# Mutating a nanobody against a bacterial glutaredoxin

The target was a bacterial glutaredoxin: MDSLILKNQITIFTTTYCPYCTFAKDFLTRNALPFVEIDVTGNTSFREDLVKKTGGRTTVPQIFIGETSIGGYDDLMALSKTNNFEKLLKNAGIMLKNPLD

The starting nanobody, numbered sequentially along its chain, was: QVQLQESGGGLVQAGGSLRLSCAASGRTSILKVMGWFRQAPGKEREFVAAIFVSLPNTYDADSVKGRFAISRDNAKNTVYLQMNSLKPEDTAVYYCAAGTTLTISTNAEKYDYWGQGTQVTVSS

Every structure and binding effect described here was computed, not measured.

## CDR3 along the target's strand, with CDR2 beside it

The first trial changed Ser105 to Lys and Asn107 to Arg in the nanobody's CDR3. Ser105 had hydrogen-bonded to and packed against target Glu37, and Asn107 had hydrogen-bonded to target Asp39. With this pair, predicted binding got worse than that of the template, meaning the best design so far. Arg107 formed a salt bridge with Asp39, but Lys105 only grazed Glu37, so the new charge pair may not have repaid the lost hydrogen bonds.

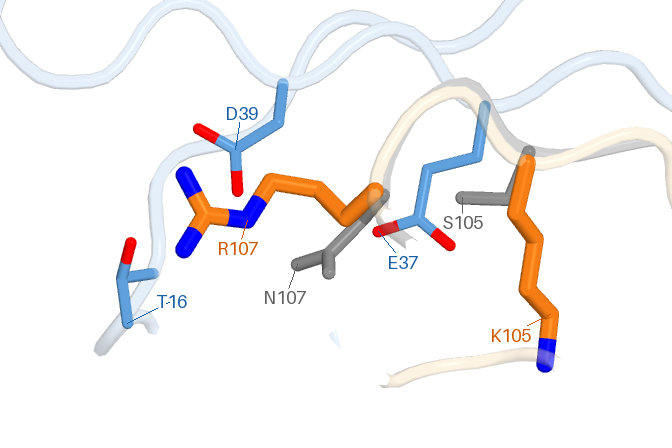
Ser105 to Lys and Asn107 to Arg are shown near target Glu37 and Asp39, with old side chains gray, new ones orange and target residues blue. Only one of the repeated predictions is pictured each time, with dashes for its possible hydrogen bonds; a bond that most other predictions lack is treated as absent in the text.

The second trial changed Tyr59 to Asp in CDR2 and Leu102 to Phe in CDR3. Tyr59 had rested on target Leu4, Val36 and Ile38, while Leu102 lay against target Ala32 and Pro34 and bonded backbone to backbone with Phe35. The prediction was weaker binding than the template's. No reliable pose emerged. A carboxylate would suit that hydrophobic patch poorly, although neither mutation was tested alone.

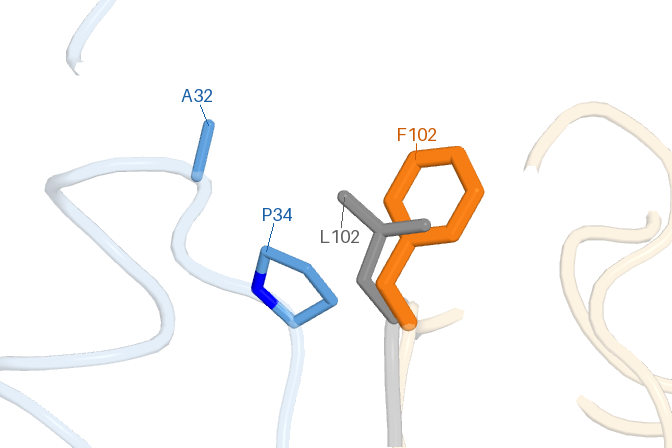
Leu102 to Phe is overlaid on the template's pose near target Ala32 and Pro34.

The third trial paired Leu102 to Val with Asn57 to Leu, at a CDR2 residue that had hydrogen-bonded to the backbone of target Asn8. The pair was predicted to reduce affinity sharply. The nanobody could not be placed with confidence. Leucine's side chain cannot hydrogen-bond and valine has less reach toward target Pro34, so either could have contributed.

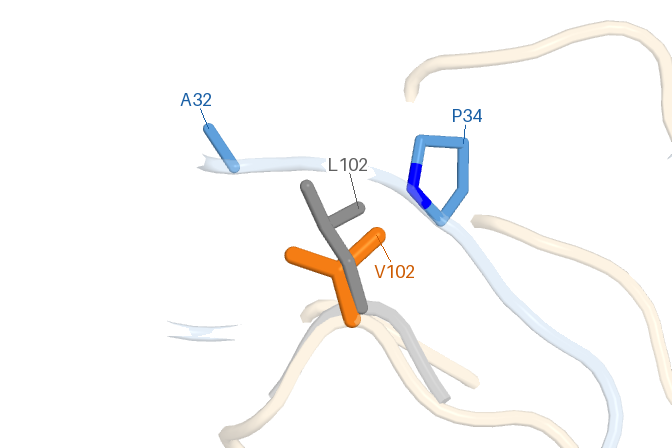
Leu102 to Val is overlaid on the template's pose beside target Ala32 and Pro34.

The fourth trial combined Phe52 to Tyr in CDR2 with Leu102 to Phe and Lys110 to Asp in CDR3. Phe52 and Leu102 had both touched target Pro34, and Lys110 had sat near the like charge of target Lys25. Built into the template, these mutations greatly loosened predicted binding. The pose was uncertain. Two enlarged side chains may have crowded Pro34, but their effects could not be separated from the charge reversal.

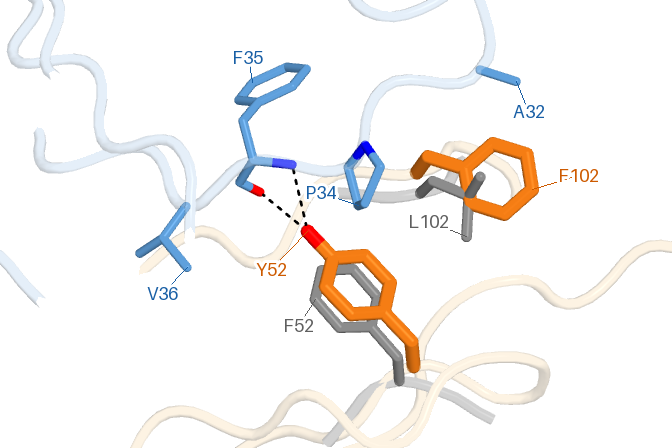
Phe52 to Tyr and Leu102 to Phe appear with target Ala32, Pro34, Phe35 and Val36.

The fifth trial changed only Ser105 to Arg, replacing a hydrogen-bond partner of target Glu37. Carrying it, the modelled complex appeared less stable than the template's. Arg105 made a salt bridge with Glu37, but nanobody Thr106 lost its hydrogen bond to the backbone of target Asp39, and Lys110 no longer lay near target Lys25. The long side chain probably gained its charge pair by disturbing the loop.

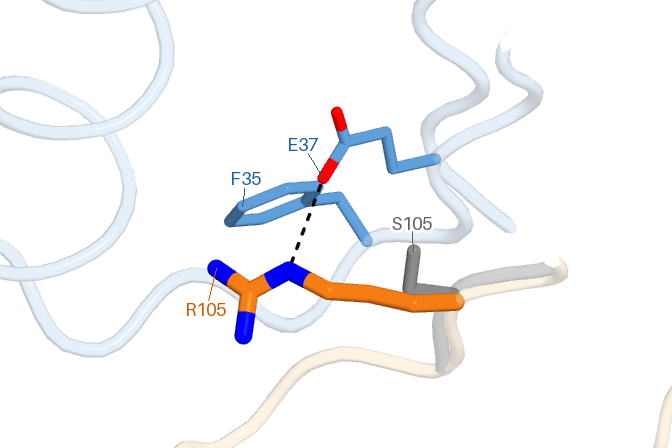
Ser105 to Arg is shown beside target Phe35 and Glu37.

The sixth trial changed Thr106 to Lys. This threonine had paired its backbone with target Glu37, leaned on Ile38 and hydrogen-bonded to the backbone of Asp39. Here, predicted binding got much worse. No dependable pose was found, but a long, charged lysine seemed unlikely to reproduce threonine's compact mix of packing and hydrogen bonding.

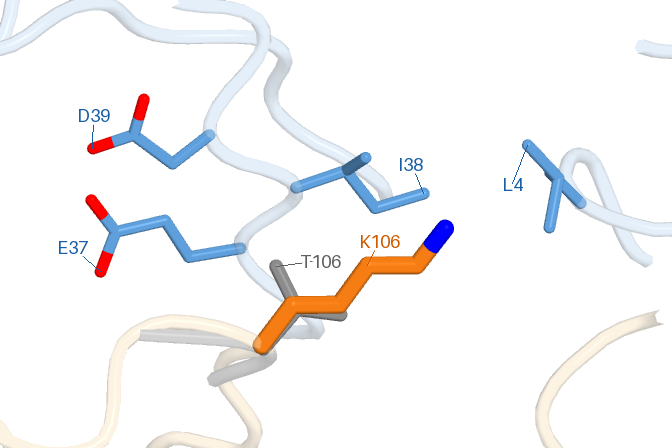
Thr106 to Lys is overlaid on the template's pose near target Leu4, Glu37, Ile38 and Asp39.

The seventh trial changed Leu102 to Gly and Thr103 to Val, whose original side chains had covered target Pro34 and Phe35 respectively. Binding was predicted to be far weaker than the template's. The pose was unresolved. Glycine removes packing surface and adds flexibility, while valine removes a hydroxyl, and either might have unsettled CDR3.

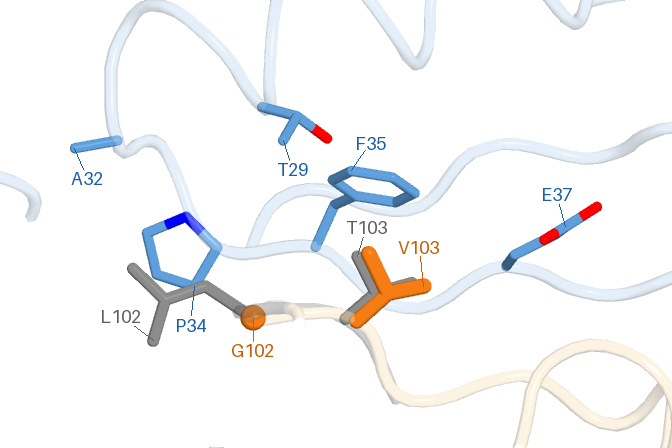
Leu102 to Gly and Thr103 to Val appear with target Ala32, Pro34, Phe35 and Glu37.

## Around target Pro34 and the acidic pair Glu37 and Asp39

The eighth trial changed Leu55 to Arg in CDR2, where the leucine had lain against target Pro34. The mutation was predicted to enhance affinity, and it joined the template. Arg55 kept the Pro34 contact and added a hydrogen bond to the backbone of target Gly93. Its aliphatic stem probably stood in for leucine while its polar tip reached a new partner.

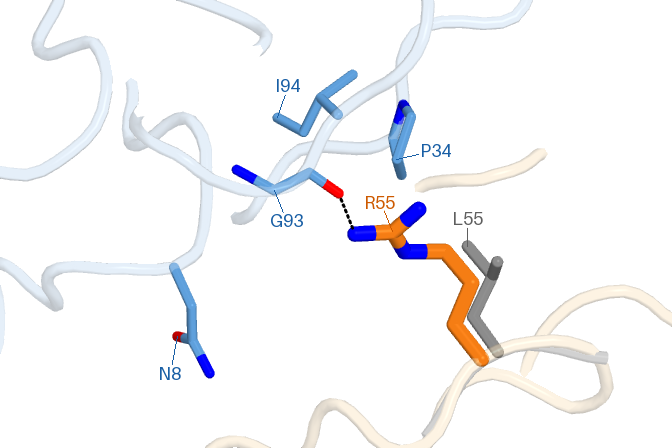
Leu55 to Arg is shown with target Asn8, Pro34, Gly93 and Ile94.

The ninth trial changed Thr103 to Leu, at the contact with target Phe35. Introduced into the Arg55 template, it loosened predicted binding. The nanobody adopted a different pose, with Leu103 against target Glu37, suggesting that the larger side chain did not fit the earlier arrangement.

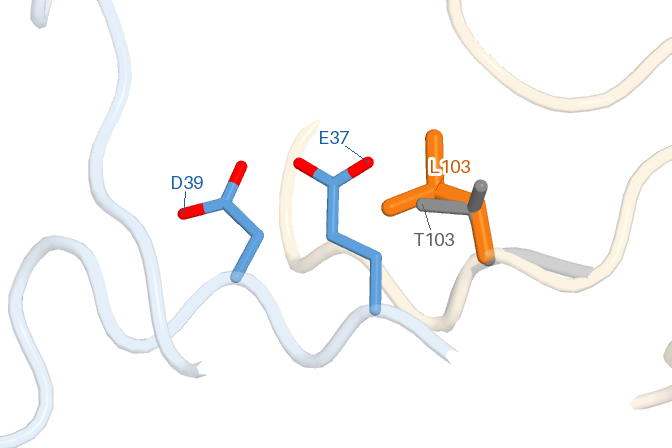
Thr103 to Leu appears near target Glu37 and Asp39, with the template overlaid on the new pose.

The tenth trial combined Thr103 to Leu with Lys110 to Gln. In this template, Lys110 only brushed target Glu37. With both mutations, the modelled complex looked less stable than the template's. The pose shifted again, Leu103 met Glu37, and Gln110 found no lasting partner. Removing the charge evidently did not make up for the leucine.

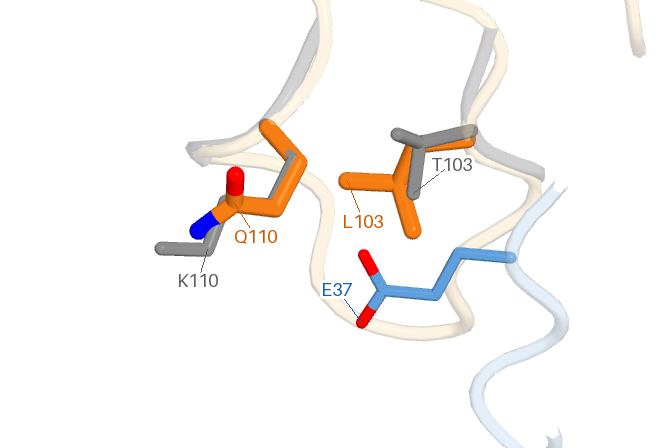
Thr103 to Leu and Lys110 to Gln appear near target Glu37, with the template overlaid on the new pose.

The eleventh trial changed Ser105 to Glu and Asn107 to Phe, replacing hydrogen-bond partners of target Glu37 and Asp39. For this pair, predicted binding got much worse. There was no trustworthy pose. Glutamate may have been repelled by the acidic pair, and phenylalanine could not have supplied asparagine's side-chain hydrogen bond.

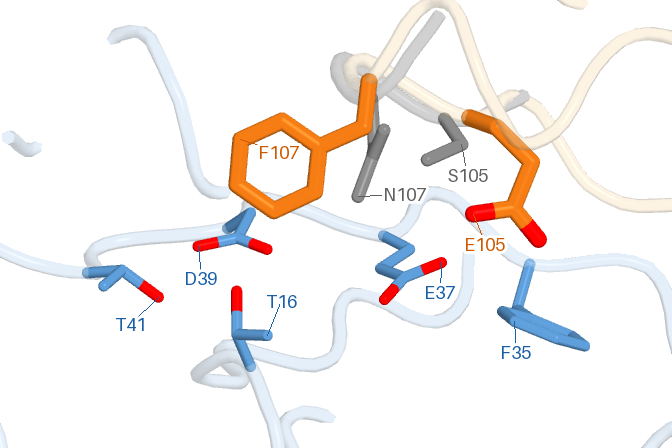
Ser105 to Glu and Asn107 to Phe are overlaid on the template's pose near target Glu37 and Asp39.

The twelfth trial changed Thr103 to Arg, over target Phe35, and Lys110 to Gln, at the edge of target Glu37. The prediction was weaker binding than the template's. In an altered pose, Arg103 formed salt bridges with target Glu37 and Asp39 but approached the positive Lys25. As with leucine, a larger residue here gave up Phe35, which may have mattered more than the new attractions.

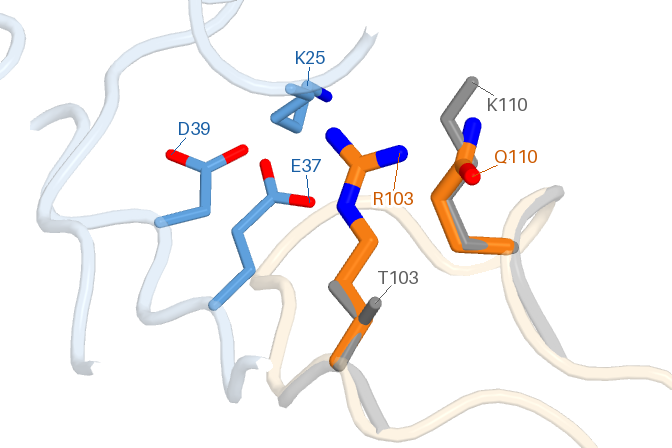
Thr103 to Arg and Lys110 to Gln appear with target Lys25, Glu37 and Asp39, with the template overlaid on the new pose.

## The hydrophobic patch, the strand and its margins

The thirteenth trial changed Tyr59 to Phe, Thr101 to Val and Glu109 to Arg. Tyr59 had covered target Leu4, Val36 and Ile38, whereas the two CDR3 residues had no steady contacts. The set was predicted to enhance affinity, and all three were carried forward. Phe59 kept the same partners, while Val101 and Arg109 just reached target Thr29 and Thr16 respectively. Losing a hydroxyl may have suited the nonpolar patch, but this trial could not divide the credit.

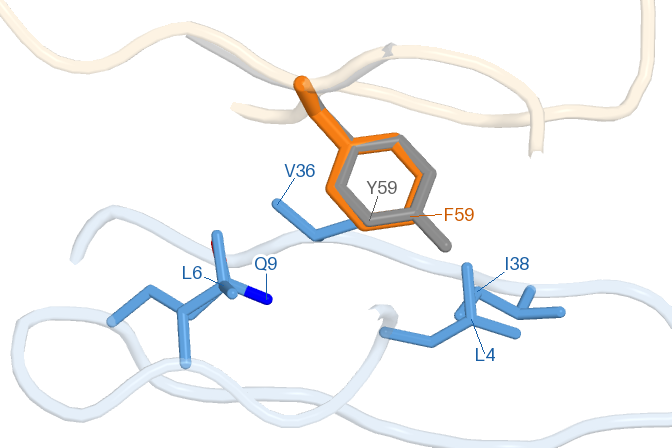
Tyr59 to Phe is shown among target Leu4, Leu6, Gln9, Val36 and Ile38.

The fourteenth trial changed Arg55 to Leu, Leu102 to Asn and Ser105 to Asp. Arg55 had engaged target Pro34 and Gly93, Leu102 had met Pro34 and Phe35, and Ser105 had bonded to Glu37. Placed in the template, the mutations greatly loosened predicted binding. No pose was convincing. Plausibly, they combined a lost hydrogen bond, poorer hydrophobic packing and repulsion between acids.

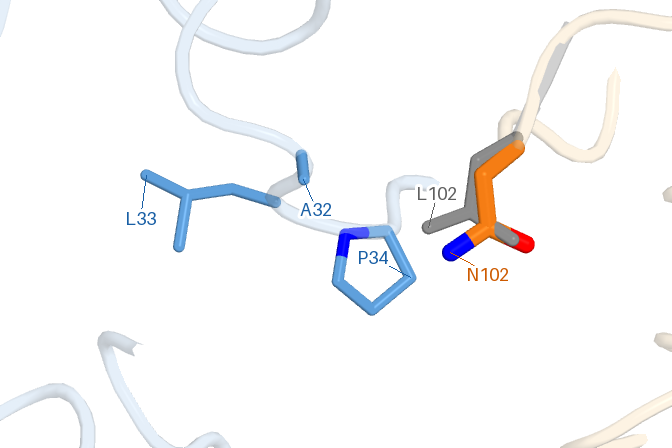
Leu102 to Asn is overlaid on the template's pose near target Ala32, Leu33 and Pro34.

The fifteenth trial changed Thr100 to Arg and Lys110 to Gln in CDR3. Thr100 had no persistent contact, and in this template Lys110 sat near target Lys25. Carrying both, the modelled complex appeared more stable, and this design became the template. Gln110 lightly touched target Lys25 and Glu37, while Arg100 made no steady contact that would explain a gain. Relief of charge repulsion was plausible, although Gln110 was never tested alone.

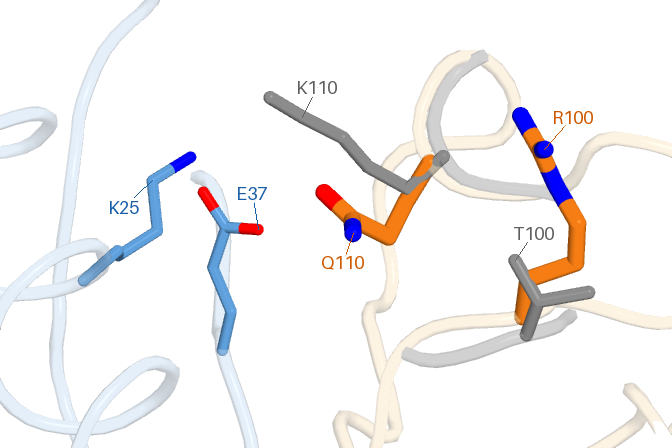
Thr100 to Arg and Lys110 to Gln are shown with target Lys25 and Glu37.

The sixteenth trial changed Ile104 to Arg. This CDR3 isoleucine had rested on target Val36 while its backbone paired with those of Phe35 and Glu37. The mutation was predicted to reduce affinity severely. The pose could not be established, but a charge facing the nonpolar Val36 may have disrupted the strand pairing.

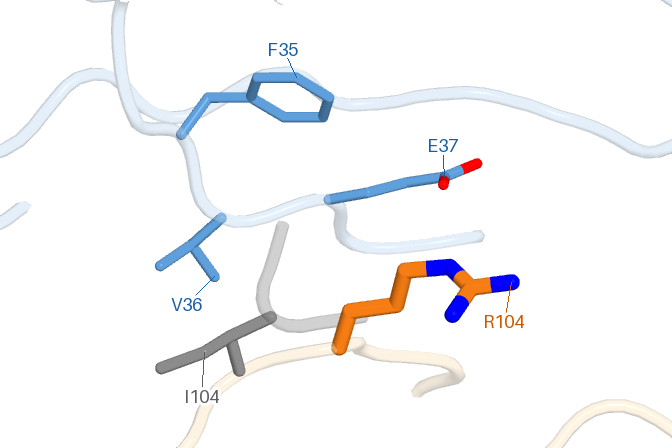
Ile104 to Arg appears beside target Phe35, Val36 and Glu37.

The seventeenth trial changed Phe59 to Trp, over target Leu4, Val36 and Ile38. With tryptophan there, predicted binding got much worse. No reliable placement emerged, and the double ring was perhaps too bulky for the site.

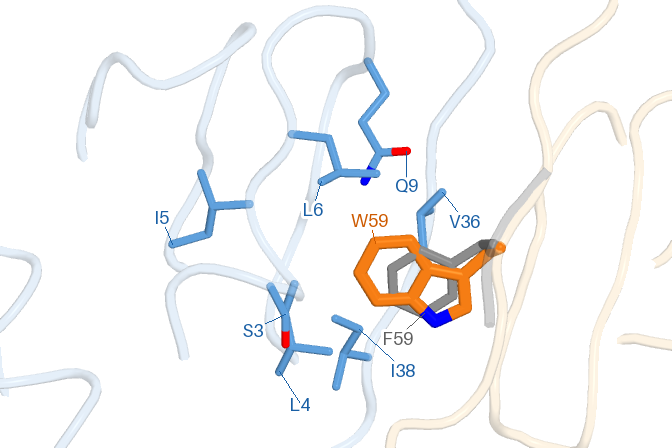
Phe59 to Trp is shown among target residues including Leu4, Val36 and Ile38.

The eighteenth trial changed Phe52 to Leu, at target Pro34, and Ser105 to Glu, at target Glu37. The prediction was far weaker binding than the template's. The pose was again uncertain. Every variant with an acid at nanobody position 105 fared badly, consistent with repulsion from Glu37, though each carried other mutations.

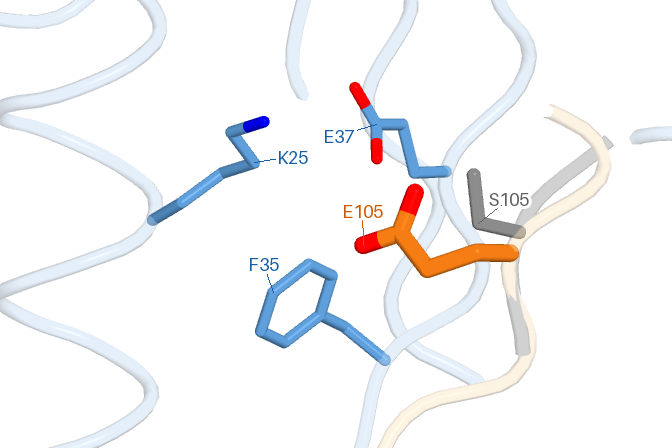
Ser105 to Glu is overlaid on the template's pose near target Lys25, Phe35 and Glu37.

The nineteenth trial changed Phe59 to Tyr, restoring the original ring over target Leu4, Val36 and Ile38. The reversal was predicted to reduce affinity, so Phe59 stayed. Tyrosine touched the same residues, leaving the cost of burying its hydroxyl as a possible explanation. This single mutation showed that phenylalanine itself was favored in this template.

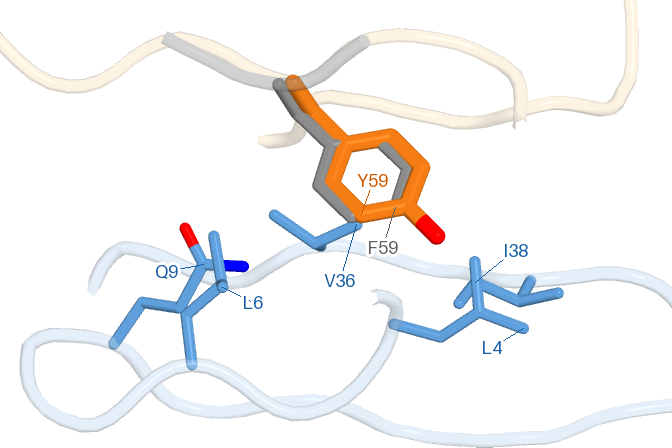
Phe59 to Tyr appears with target Leu4, Leu6, Gln9, Val36 and Ile38.

## The interface as a whole

The best design came from the fifteenth trial and was predicted to bind far better than the start, with a confidently modelled interface. It carried Leu55 to Arg, Tyr59 to Phe, Thr100 to Arg, Thr101 to Val, Glu109 to Arg and Lys110 to Gln.

Its sequence was: QVQLQESGGGLVQAGGSLRLSCAASGRTSILKVMGWFRQAPGKEREFVAAIFVSRPNTFDADSVKGRFAISRDNAKNTVYLQMNSLKPEDTAVYYCAAGRVLTISTNARQYDYWGQGTQVTVSS

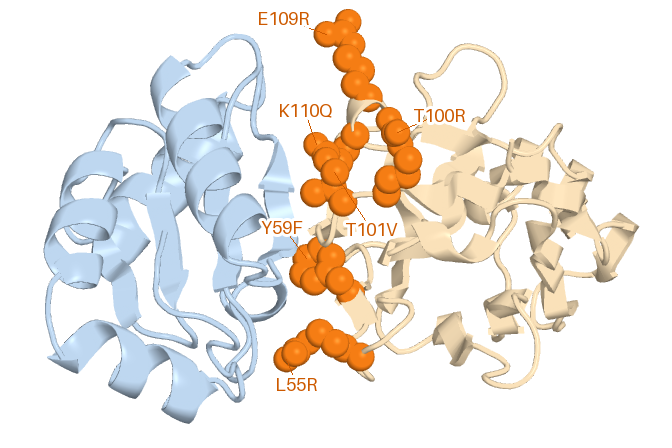
The whole complex is shown with the target pale blue, the nanobody pale orange and side chains that differ from the start as orange spheres.

The predictions favored a binder that kept its CDR3 backbone paired with target Phe35 and Glu37. That stretch did best with aliphatic Leu102 and Ile104 over target Pro34 and Val36, and with compact polar residues at Thr103, Ser105, Thr106 and Asn107. Every variant that altered it fared worse, even those that gained salt bridges.

In CDR2, the predictions favored a plain phenyl ring at position 59 over the hydrophobic patch, and an arginine at 55 that both covered target Pro34 and reached the backbone of Gly93. Phe52 and Asn57 seemed worth keeping, though they were changed only in combinations. The CDR3 margins accepted change, including a neutral residue at 110 near target Lys25. The predictions argued against a hydroxyl or extra bulk at 59, acids facing target Glu37, and long charged side chains within the paired stretch of CDR3.